The target is CheW from Thioalkalivibrio, a member of the adaptor family that couples bacterial chemoreceptors to their signalling kinase.

Target sequence, possibly a single domain of the protein: MKIERSTPYALLASLDREGRRVNRELRRDIGTGWRGVLLRVADFRFLVDMDSIAEVADPLSLTRVPLADPAVLGVGNLRGLVLPVFDMGKLLLDVPLPHDAAGQRVVVAPQGHGMAGLLVSQVEGMRRCIPSQRRLQVSVPDRVRPFITGGFDLGHRLHPVLDLDLLLNDTNRFAGMELAGASNTEQTATAV

The starting binder is a 64-residue miniprotein: SRVLVLLLGGNKKLAKRVLKFRKEYQKKYGKNIKKLKDALKEYFPDEPKETIDLMILYIIIQFQ

In silico complex, binder last:
């Protein structure tokens, strides 16, 4: 969890507001931008809407759930909150993330009336993305494509946008895909 | 809900029935979990205890 604790960012924002000229520059950048958090899952990077993330936590102790899908790492306790935690490598790529790898984080996001934790390889910070960088089509593995809402070209690389609400909540959106050719797509994706 | 599907080992049909049960249960009992286990056993009489426990887990997560 990232709690505002009188950080350097809070100080810098205050100084910028005191300067009217600097405030105009901030409005120019912020008013047209979308803020994404760059997540690394194995060798892939995804942008996730910052507003869809409740917090980023360190990995926590988990109780296994033996009958659940292998993507379910277990259930943890985050300050009294019962939190199911999922392996994003297994979930998105069908490849489990390593145990206890350095830099791993748990991205906590709303799911229904509760929360879910998503284990990722690394959280690589925030990126401000502007409309001119938006791309409607991105190359991603077929397995992740249903959860991708385009991407942003951030100079050296086009980063797909992963919609956590689609991933965690919207199972009906993919019923048609499941009927129309999901089995063929699943076979192709798992052959990687 | 994909979380529920994953908790139920990928069983999408069962997950849909659990979502329907949760809405009906909450309408009748609110978030009171006292009757949850017995109501689940009555609604899903052919499901093993382990599966019922996973349903309880999901519903508790949603009620908190």
């Amino acid at each position: 969890m990232k709690i505002e604790r009188s950080t350097p960012y809070a100080l810098l924002a205050s100084l910028d507001r005191e300067g009217r000229r600097v405030n105009r520059e901030l409005r120019r950048d912020i008013g047209t931008g979308w803020r994404g958090v760059l997540l690394r899952v194995a060798d892939f990077r995804f942008l996730v809407d910052m507003d869809s993330i409740a917090e980023v936590a360190d990995p926590l102790s988990l109780t296994r759930v033996p009958l659940a899908d292998p993507a379910v790492l277990g259930v943890g306790n985050l300050r009294g909150l019962v939190l199911p935690v999922f392996d994003m490598g297994k979930l998105l790529l069908d490849v489990p993330l390593p145990h206890d790898a350095a830099g791993q984080r748990v991205v906590v996001a709303p799911q229904g009336h509760g929360m879910a934790g998503l284990l990722v390889s690394q959280v690589e910070g925030m990126r401000r993305c502007i409309p001119s960088q938006r791309r409607l089509q991105v190359s991603v593995p077929d397995r992740v494509r249903p959860f991708i809402t385009g991407g942003f070209d951030l100079g050296h690389r086009l980063h797909p946008v992963l919609d956590l609400d689609l991933l965690l909540n919207d199972t009906n959106r993919f019923a048609g895909m499941e009927l129309a050719g999901a089995s063929n797509t699943e076979q192709t994706a798992t052959a990687v | 809900s994909r979380v529920l599907v994953l908790l139920l080992g990928g069983n999408k049909k069962l997950a849909k029935r659990v979502l329907k049960f949760r809405k009906e249960y909450q309408k009748k009992y609110g978030k009171n979990i006292k009757k949850l286990k017995d109501a689940l056993k009555e609604y899903f009489p052919d499901e093993p205890k382990e599966t019922i426990d996973l349903m309880i887990l999901y519903i508790i997560i949603q009620f908190q």

The site on CheW includes a loop running from V65 to D69, strand residues such as V75, L81, V82, P84, F86 and Q111, and helical residues including L91, L168 and E178. All structures and outcomes here are computed by a structural model, so they are plausible predictions that no experiment has checked. Each variant is compared with the baseline, the best design up to that point.

## Variant 1: L54A

Binder L54, in helix 4, is cut back to alanine. The leucine has no contacts we can assign, since the model cannot place the starting design on CheW with confidence.

The modelled interface improves dramatically, and L54A becomes the baseline. The binder now has a defined pose, with A54 just grazing target V65. So light a contact can contribute little by itself. More likely, leucine is too bulky here, and the methyl group lets helix 4 settle against the target.

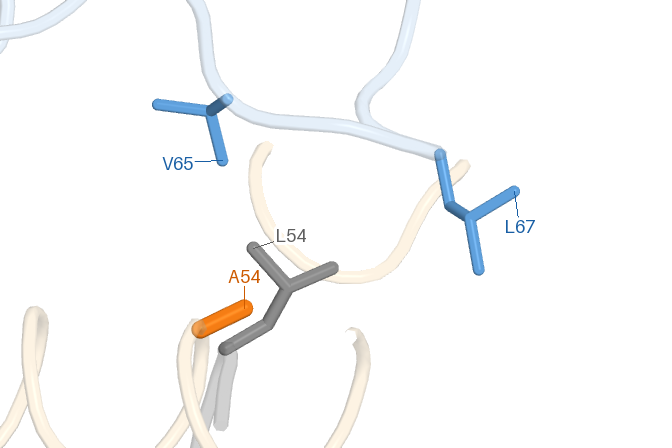
Close-up of L54A beside target V65 and L67, with the old side chain in gray, the new one in orange and target residues in blue. Each close-up shows one of several predicted models, with close polar atoms joined by dashes; the description keeps to bonds found in a majority of the models.

## Variant 2: L6F

L6, in the binder's first helix, packs against target D69 and F86 and makes a main-chain hydrogen bond with the backbone of D69. The mutation replaces it with phenylalanine.

This variant scores far below the baseline, and the model no longer finds a reliable pose. A ring next to F86 might seem attractive, but the backbone hydrogen bond probably fixes how close this residue sits, leaving little room for a larger, flatter side chain.

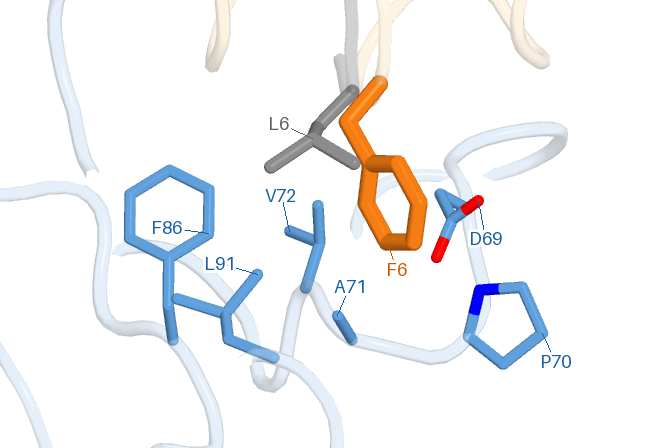
L6F overlaid on the baseline pose, with target residues including D69, V72, F86 and L91.

## Variant 3: V3F

One turn earlier in the same helix, V3 rests against target F86 and Q111. Here it becomes phenylalanine.

The mutation is predicted to impair binding severely, and the docking becomes uncertain. Valine is compact, so the likely explanation is that the ring overfills its space and pushes helix 1 away from F86.

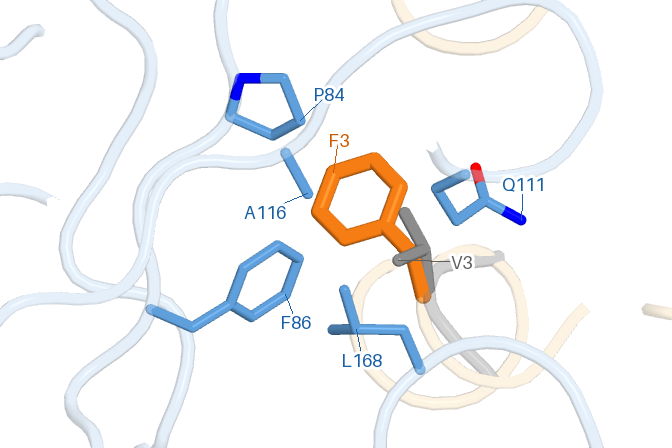
V3F overlaid on the baseline pose, near target P84, F86, Q111, A116 and L168.

## Variant 4: L8A

Binder L8, at the end of helix 1, only brushes target L67. The mutation shortens it to alanine.

The result is far inferior by the score, with no dependable placement on the target. Losing such a marginal contact does not explain this. Perhaps the leucine's bulk supports the binder's own fold and so holds helix 1 in position.

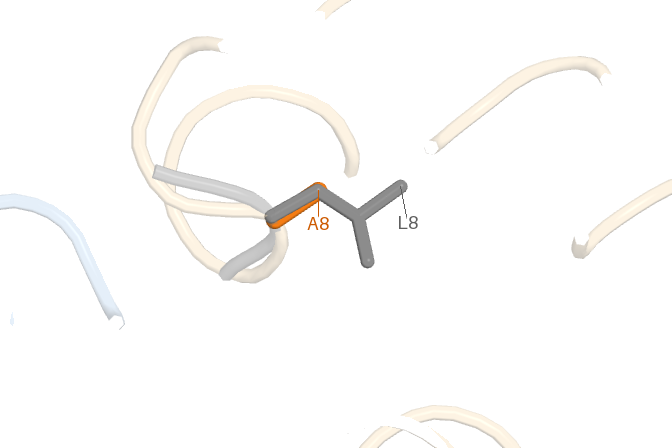
Close-up of L8A, with no target residue near enough to be drawn.

## Variant 5: Q64N

The binder's last residue, Q64, packs against target L81 and V82 and hydrogen-bonds to the V82 backbone. Asparagine keeps the amide but is one methylene shorter.

Q64N is a much poorer predicted binder. N64 retains the hydrogen bond and the contact with L81, but no longer packs against V82. This suggests that the hydrogen bond alone is insufficient, and that glutamine's length lets it bond and lie along the strand at once.

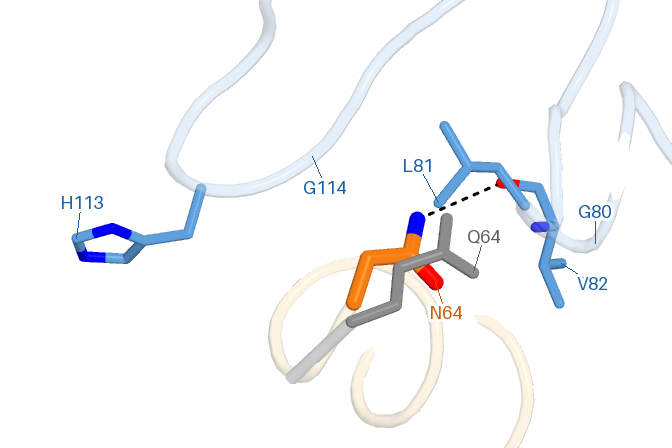
Close-up of Q64N with target G80, L81, V82, H113 and G114.

## Variant 6: I61S

I61, in binder helix 4, sits against target V82 and P84. Serine puts a small polar group in place of this hydrophobic one.

The score is essentially unchanged, and the baseline keeps I61. S61 still contacts V82 but loses P84. Meanwhile binder R2 picks up target F147, binder I60 meets V82, and binder Q62 forms a hydrogen bond to the backbone of target Q111. These gains may offset the loss, so a level score need not mean that the isoleucine does nothing.

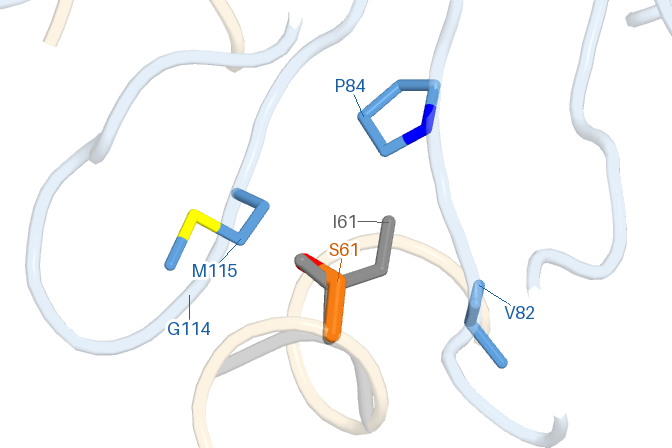
Close-up of I61S with target V82, P84, G114 and M115.

## Variant 7: Q64V

Binder Q64, with its packing on target L81 and V82 and its hydrogen bond to the V82 backbone, now becomes valine.

The modelled interface deteriorates sharply. V64 loses all of those interactions and makes only a glancing contact with target H113. A hydrophobic residue might seem suited to L81 and V82, but valine is short and has no polar tip. Taken with asparagine, it suggests that this position needs reach as well as hydrogen bonding.

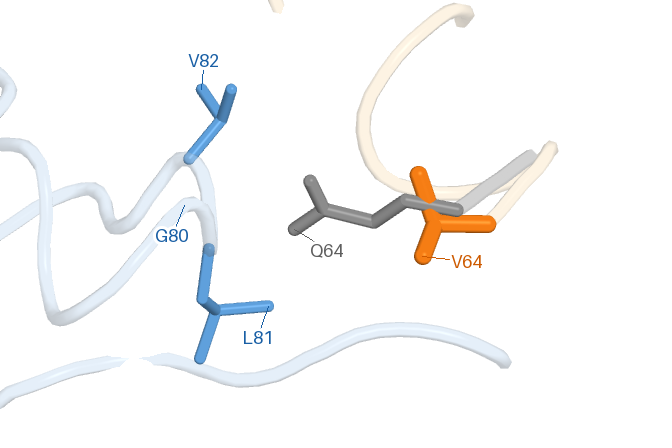
Close-up of Q64V with target G80, L81 and V82.

## Variant 8: T51I

T51, early in binder helix 4, lightly touches target L67. Isoleucine keeps the beta branch, drops the hydroxyl and adds nonpolar bulk.

This mutation is predicted to improve binding, and it joins L54A in the baseline. I51 now packs properly against L67. The gain probably comes from covering that leucine with a hydrophobic side chain long enough to reach it.

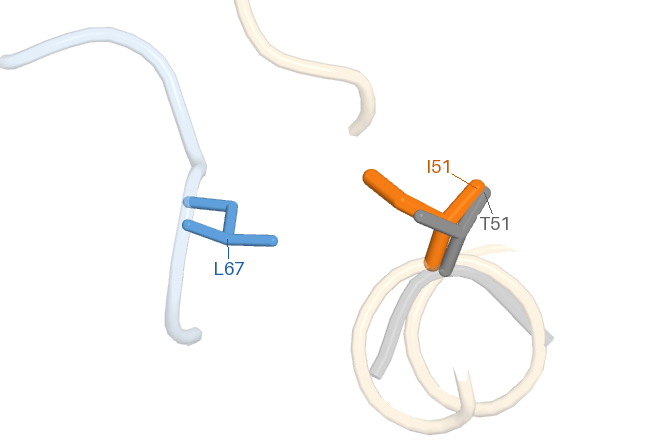
Close-up of T51I with target L67.

## Variant 9: D53E

D53 is also in binder helix 4 but has no persistent contact with CheW. Glutamate lengthens it while preserving the negative charge.

The variant scores level with the baseline and is not adopted. E53 does not engage the target either, so the extra methylene presumably has little to act on.

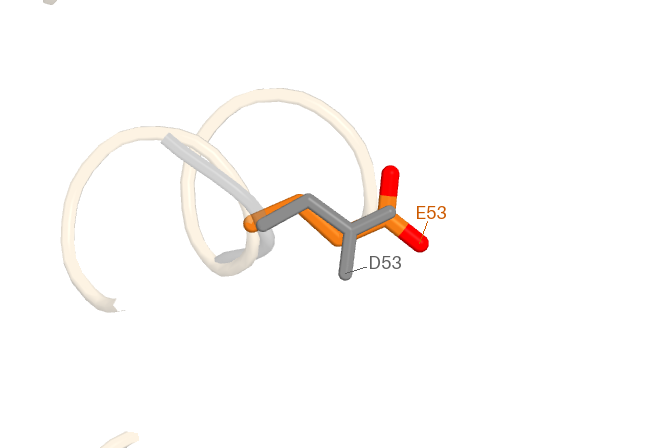
Close-up of D53E, with no target residue within drawing range.

## Variant 10: L8M, K12I, E50L and Q64Y

Four binder residues change together. L8, which skims target L67, becomes methionine. K12 in helix 2, in slight contact with target N172 and E178, becomes isoleucine. E50 in helix 4, packed against target P66 and L67, becomes leucine. Q64, lying on target L81 and V82 and bonded to the V82 backbone, becomes tyrosine.

The combination scores far below the baseline, and the model cannot settle on a pose. Q64Y is a reasonable suspect given the earlier substitutions there, but K12I also removes a positive charge near E178, and the other two alter residues that touch L67. No single mutation can be blamed.

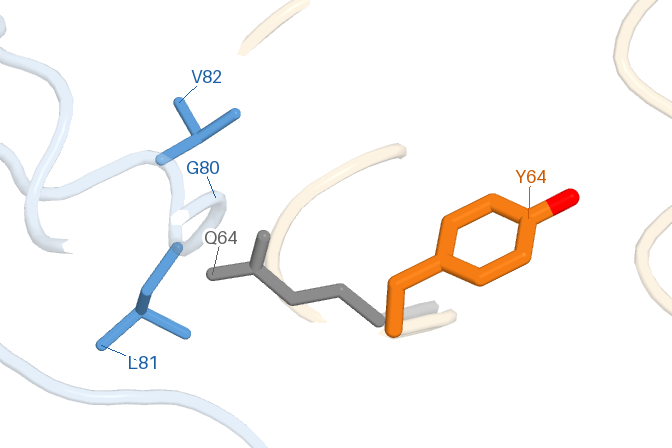
Q64Y overlaid on the baseline pose, with target G80, L81 and V82.

## Variant 11: K34S

K34, in binder helix 3, makes no lasting contact with the target. Serine removes its charge and most of its length.

Predicted binding stays about the same, and the baseline retains the lysine. S34 is likewise out of contact, consistent with a position that has little part in recognition.

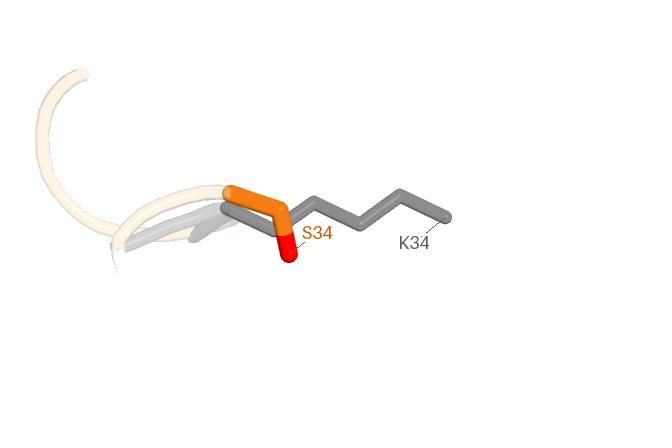
Close-up of K34S, with no target residue close enough to show.

## Variant 12: L19E, R22M, D53E and I56K

This variant combines L19E and R22M in binder helix 2 with D53E and I56K in helix 4. None of the four original residues holds a steady contact with CheW.

It is superior by the score, and all four mutations enter the baseline. The new side chains also stay clear of the target, so the contacts do not explain the gain. Trading two hydrophobic residues for charged ones could favor the binder's fold or its helix arrangement, but that is conjecture. D53E made no difference alone, and the others are not tested separately.

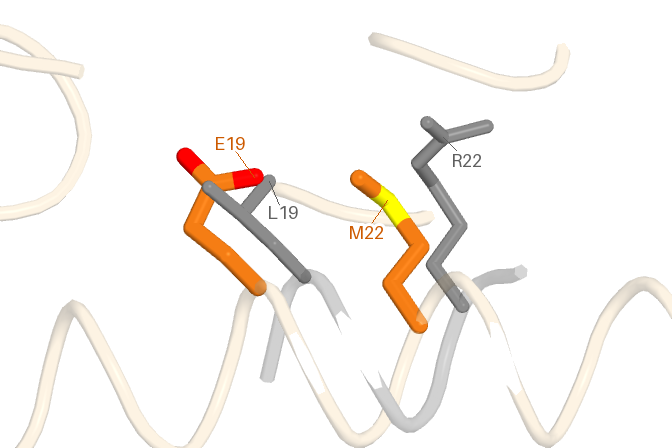
Close-up of L19E and R22M, with no target residue near enough to be drawn.

## Variant 13: G9Y

G9 lies in the binder loop just after helix 1, in faint contact with target L67, A68 and D69. The mutation installs a tyrosine.

G9Y is a far poorer predicted binder and has no well-defined pose. The ring may not fit so close to the target loop. Glycine also allows backbone angles that other residues disfavor, and the turn out of helix 1 may need them.

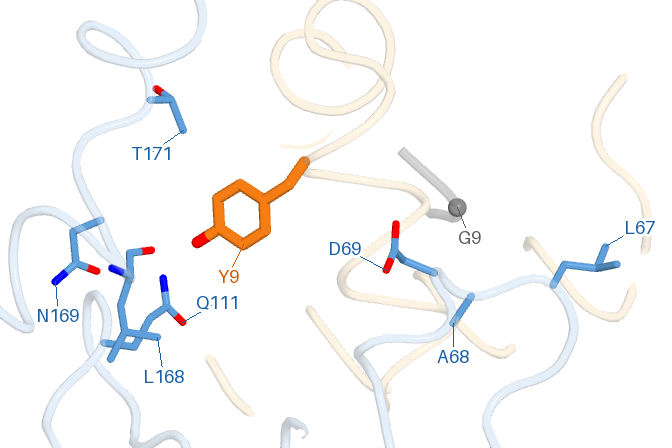
G9Y overlaid on the baseline pose, with target residues including L67, A68, D69, L168 and N169.

## Variant 14: A54D

Binder A54, in light contact with target V65, becomes aspartate.

The modelled interface deteriorates drastically, and the pose is again uncertain. Aspartate is larger than alanine and would bring a charge against a nonpolar valine, probably shedding water with no partner to compensate. Since leucine also gives no reliable pose, the position appears to need something both small and uncharged.

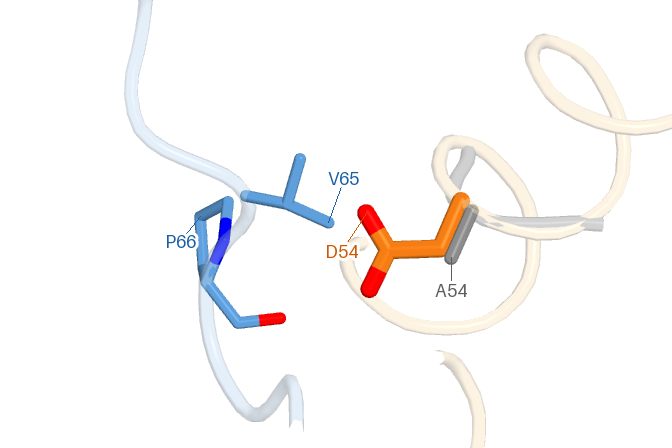
A54D overlaid on the baseline pose, next to target V65 and P66.

## Variant 15: L8I

Binder L8, at the edge of target L67, is exchanged for its isomer, isoleucine.

The two designs are comparable by the score, and leucine stays. I8 makes the same slight contact with L67. Set beside the alanine result, this suggests that hydrophobic bulk matters here more than exact shape.

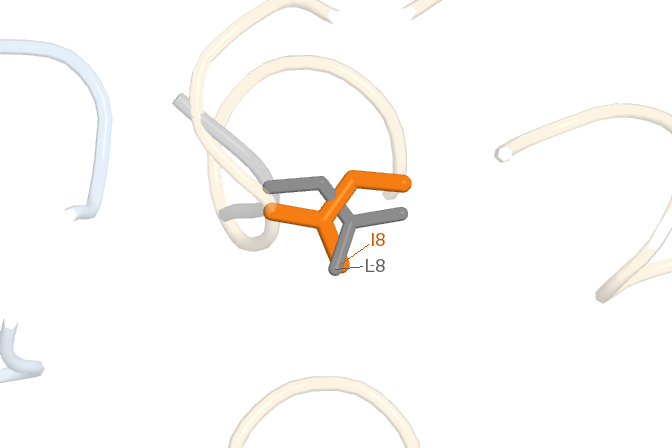
Close-up of L8I, with no target residue within drawing range.

## The final design

The best design is variant 12, which carries L19E, R22M, T51I, D53E, L54A and I56K. It scores far above the start and has a confidently predicted interface.

Final sequence: SRVLVLLLGGNKKLAKRVEKFMKEYQKKYGKNIKKLKDALKEYFPDEPKEIIEAMKLYIIIQFQ

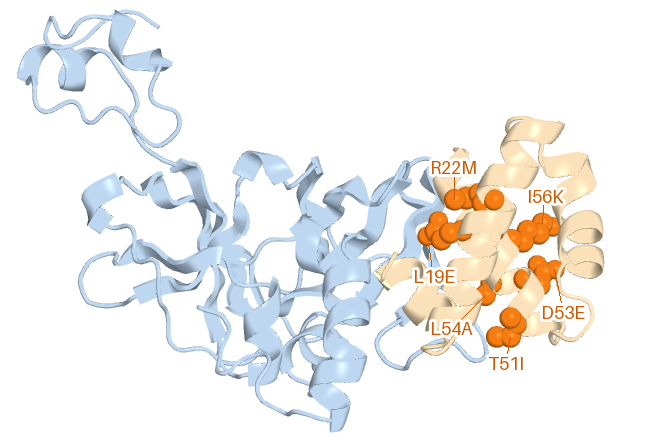
The final complex, with the target in pale blue, the binder in pale orange and the side chains that differ from the start as orange spheres.

## What CheW wants from a binder

The predictions favor a largely aliphatic face built from two helices, with hydrogen bonds at its edges. On binder helix 1, V3 and L6 cover target F86, L6 also reaches L91, and L7 meets V65 and V72. Binder R2 and L6 make backbone hydrogen bonds with target L168 and D69, respectively. Nearby, binder S1 hydrogen-bonds to target Q111, and binder K12 forms a salt bridge with target E178.

On helix 4, the model prefers isoleucine at 51 against target L67 and a small nonpolar residue at 54 beside V65. Binder E50 lies on target P66 and L67, L57 on V75, and I61 on V82 and P84, although serine is tolerated at 61. At the binder's tail, Q62 hydrogen-bonds to target Q111 and the H113 backbone, while position 64 favors glutamine, which both packs on V82 and bonds to its backbone.

The predictions also favor glycine at binder position 9 and leucine or isoleucine at 8. They argue against aromatic rings at 3, 6 and 9, alanine at 8, leucine or aspartate at 54, and shorter side chains at 64. Positions 34 and 53, away from the interface, appear to leave more freedom.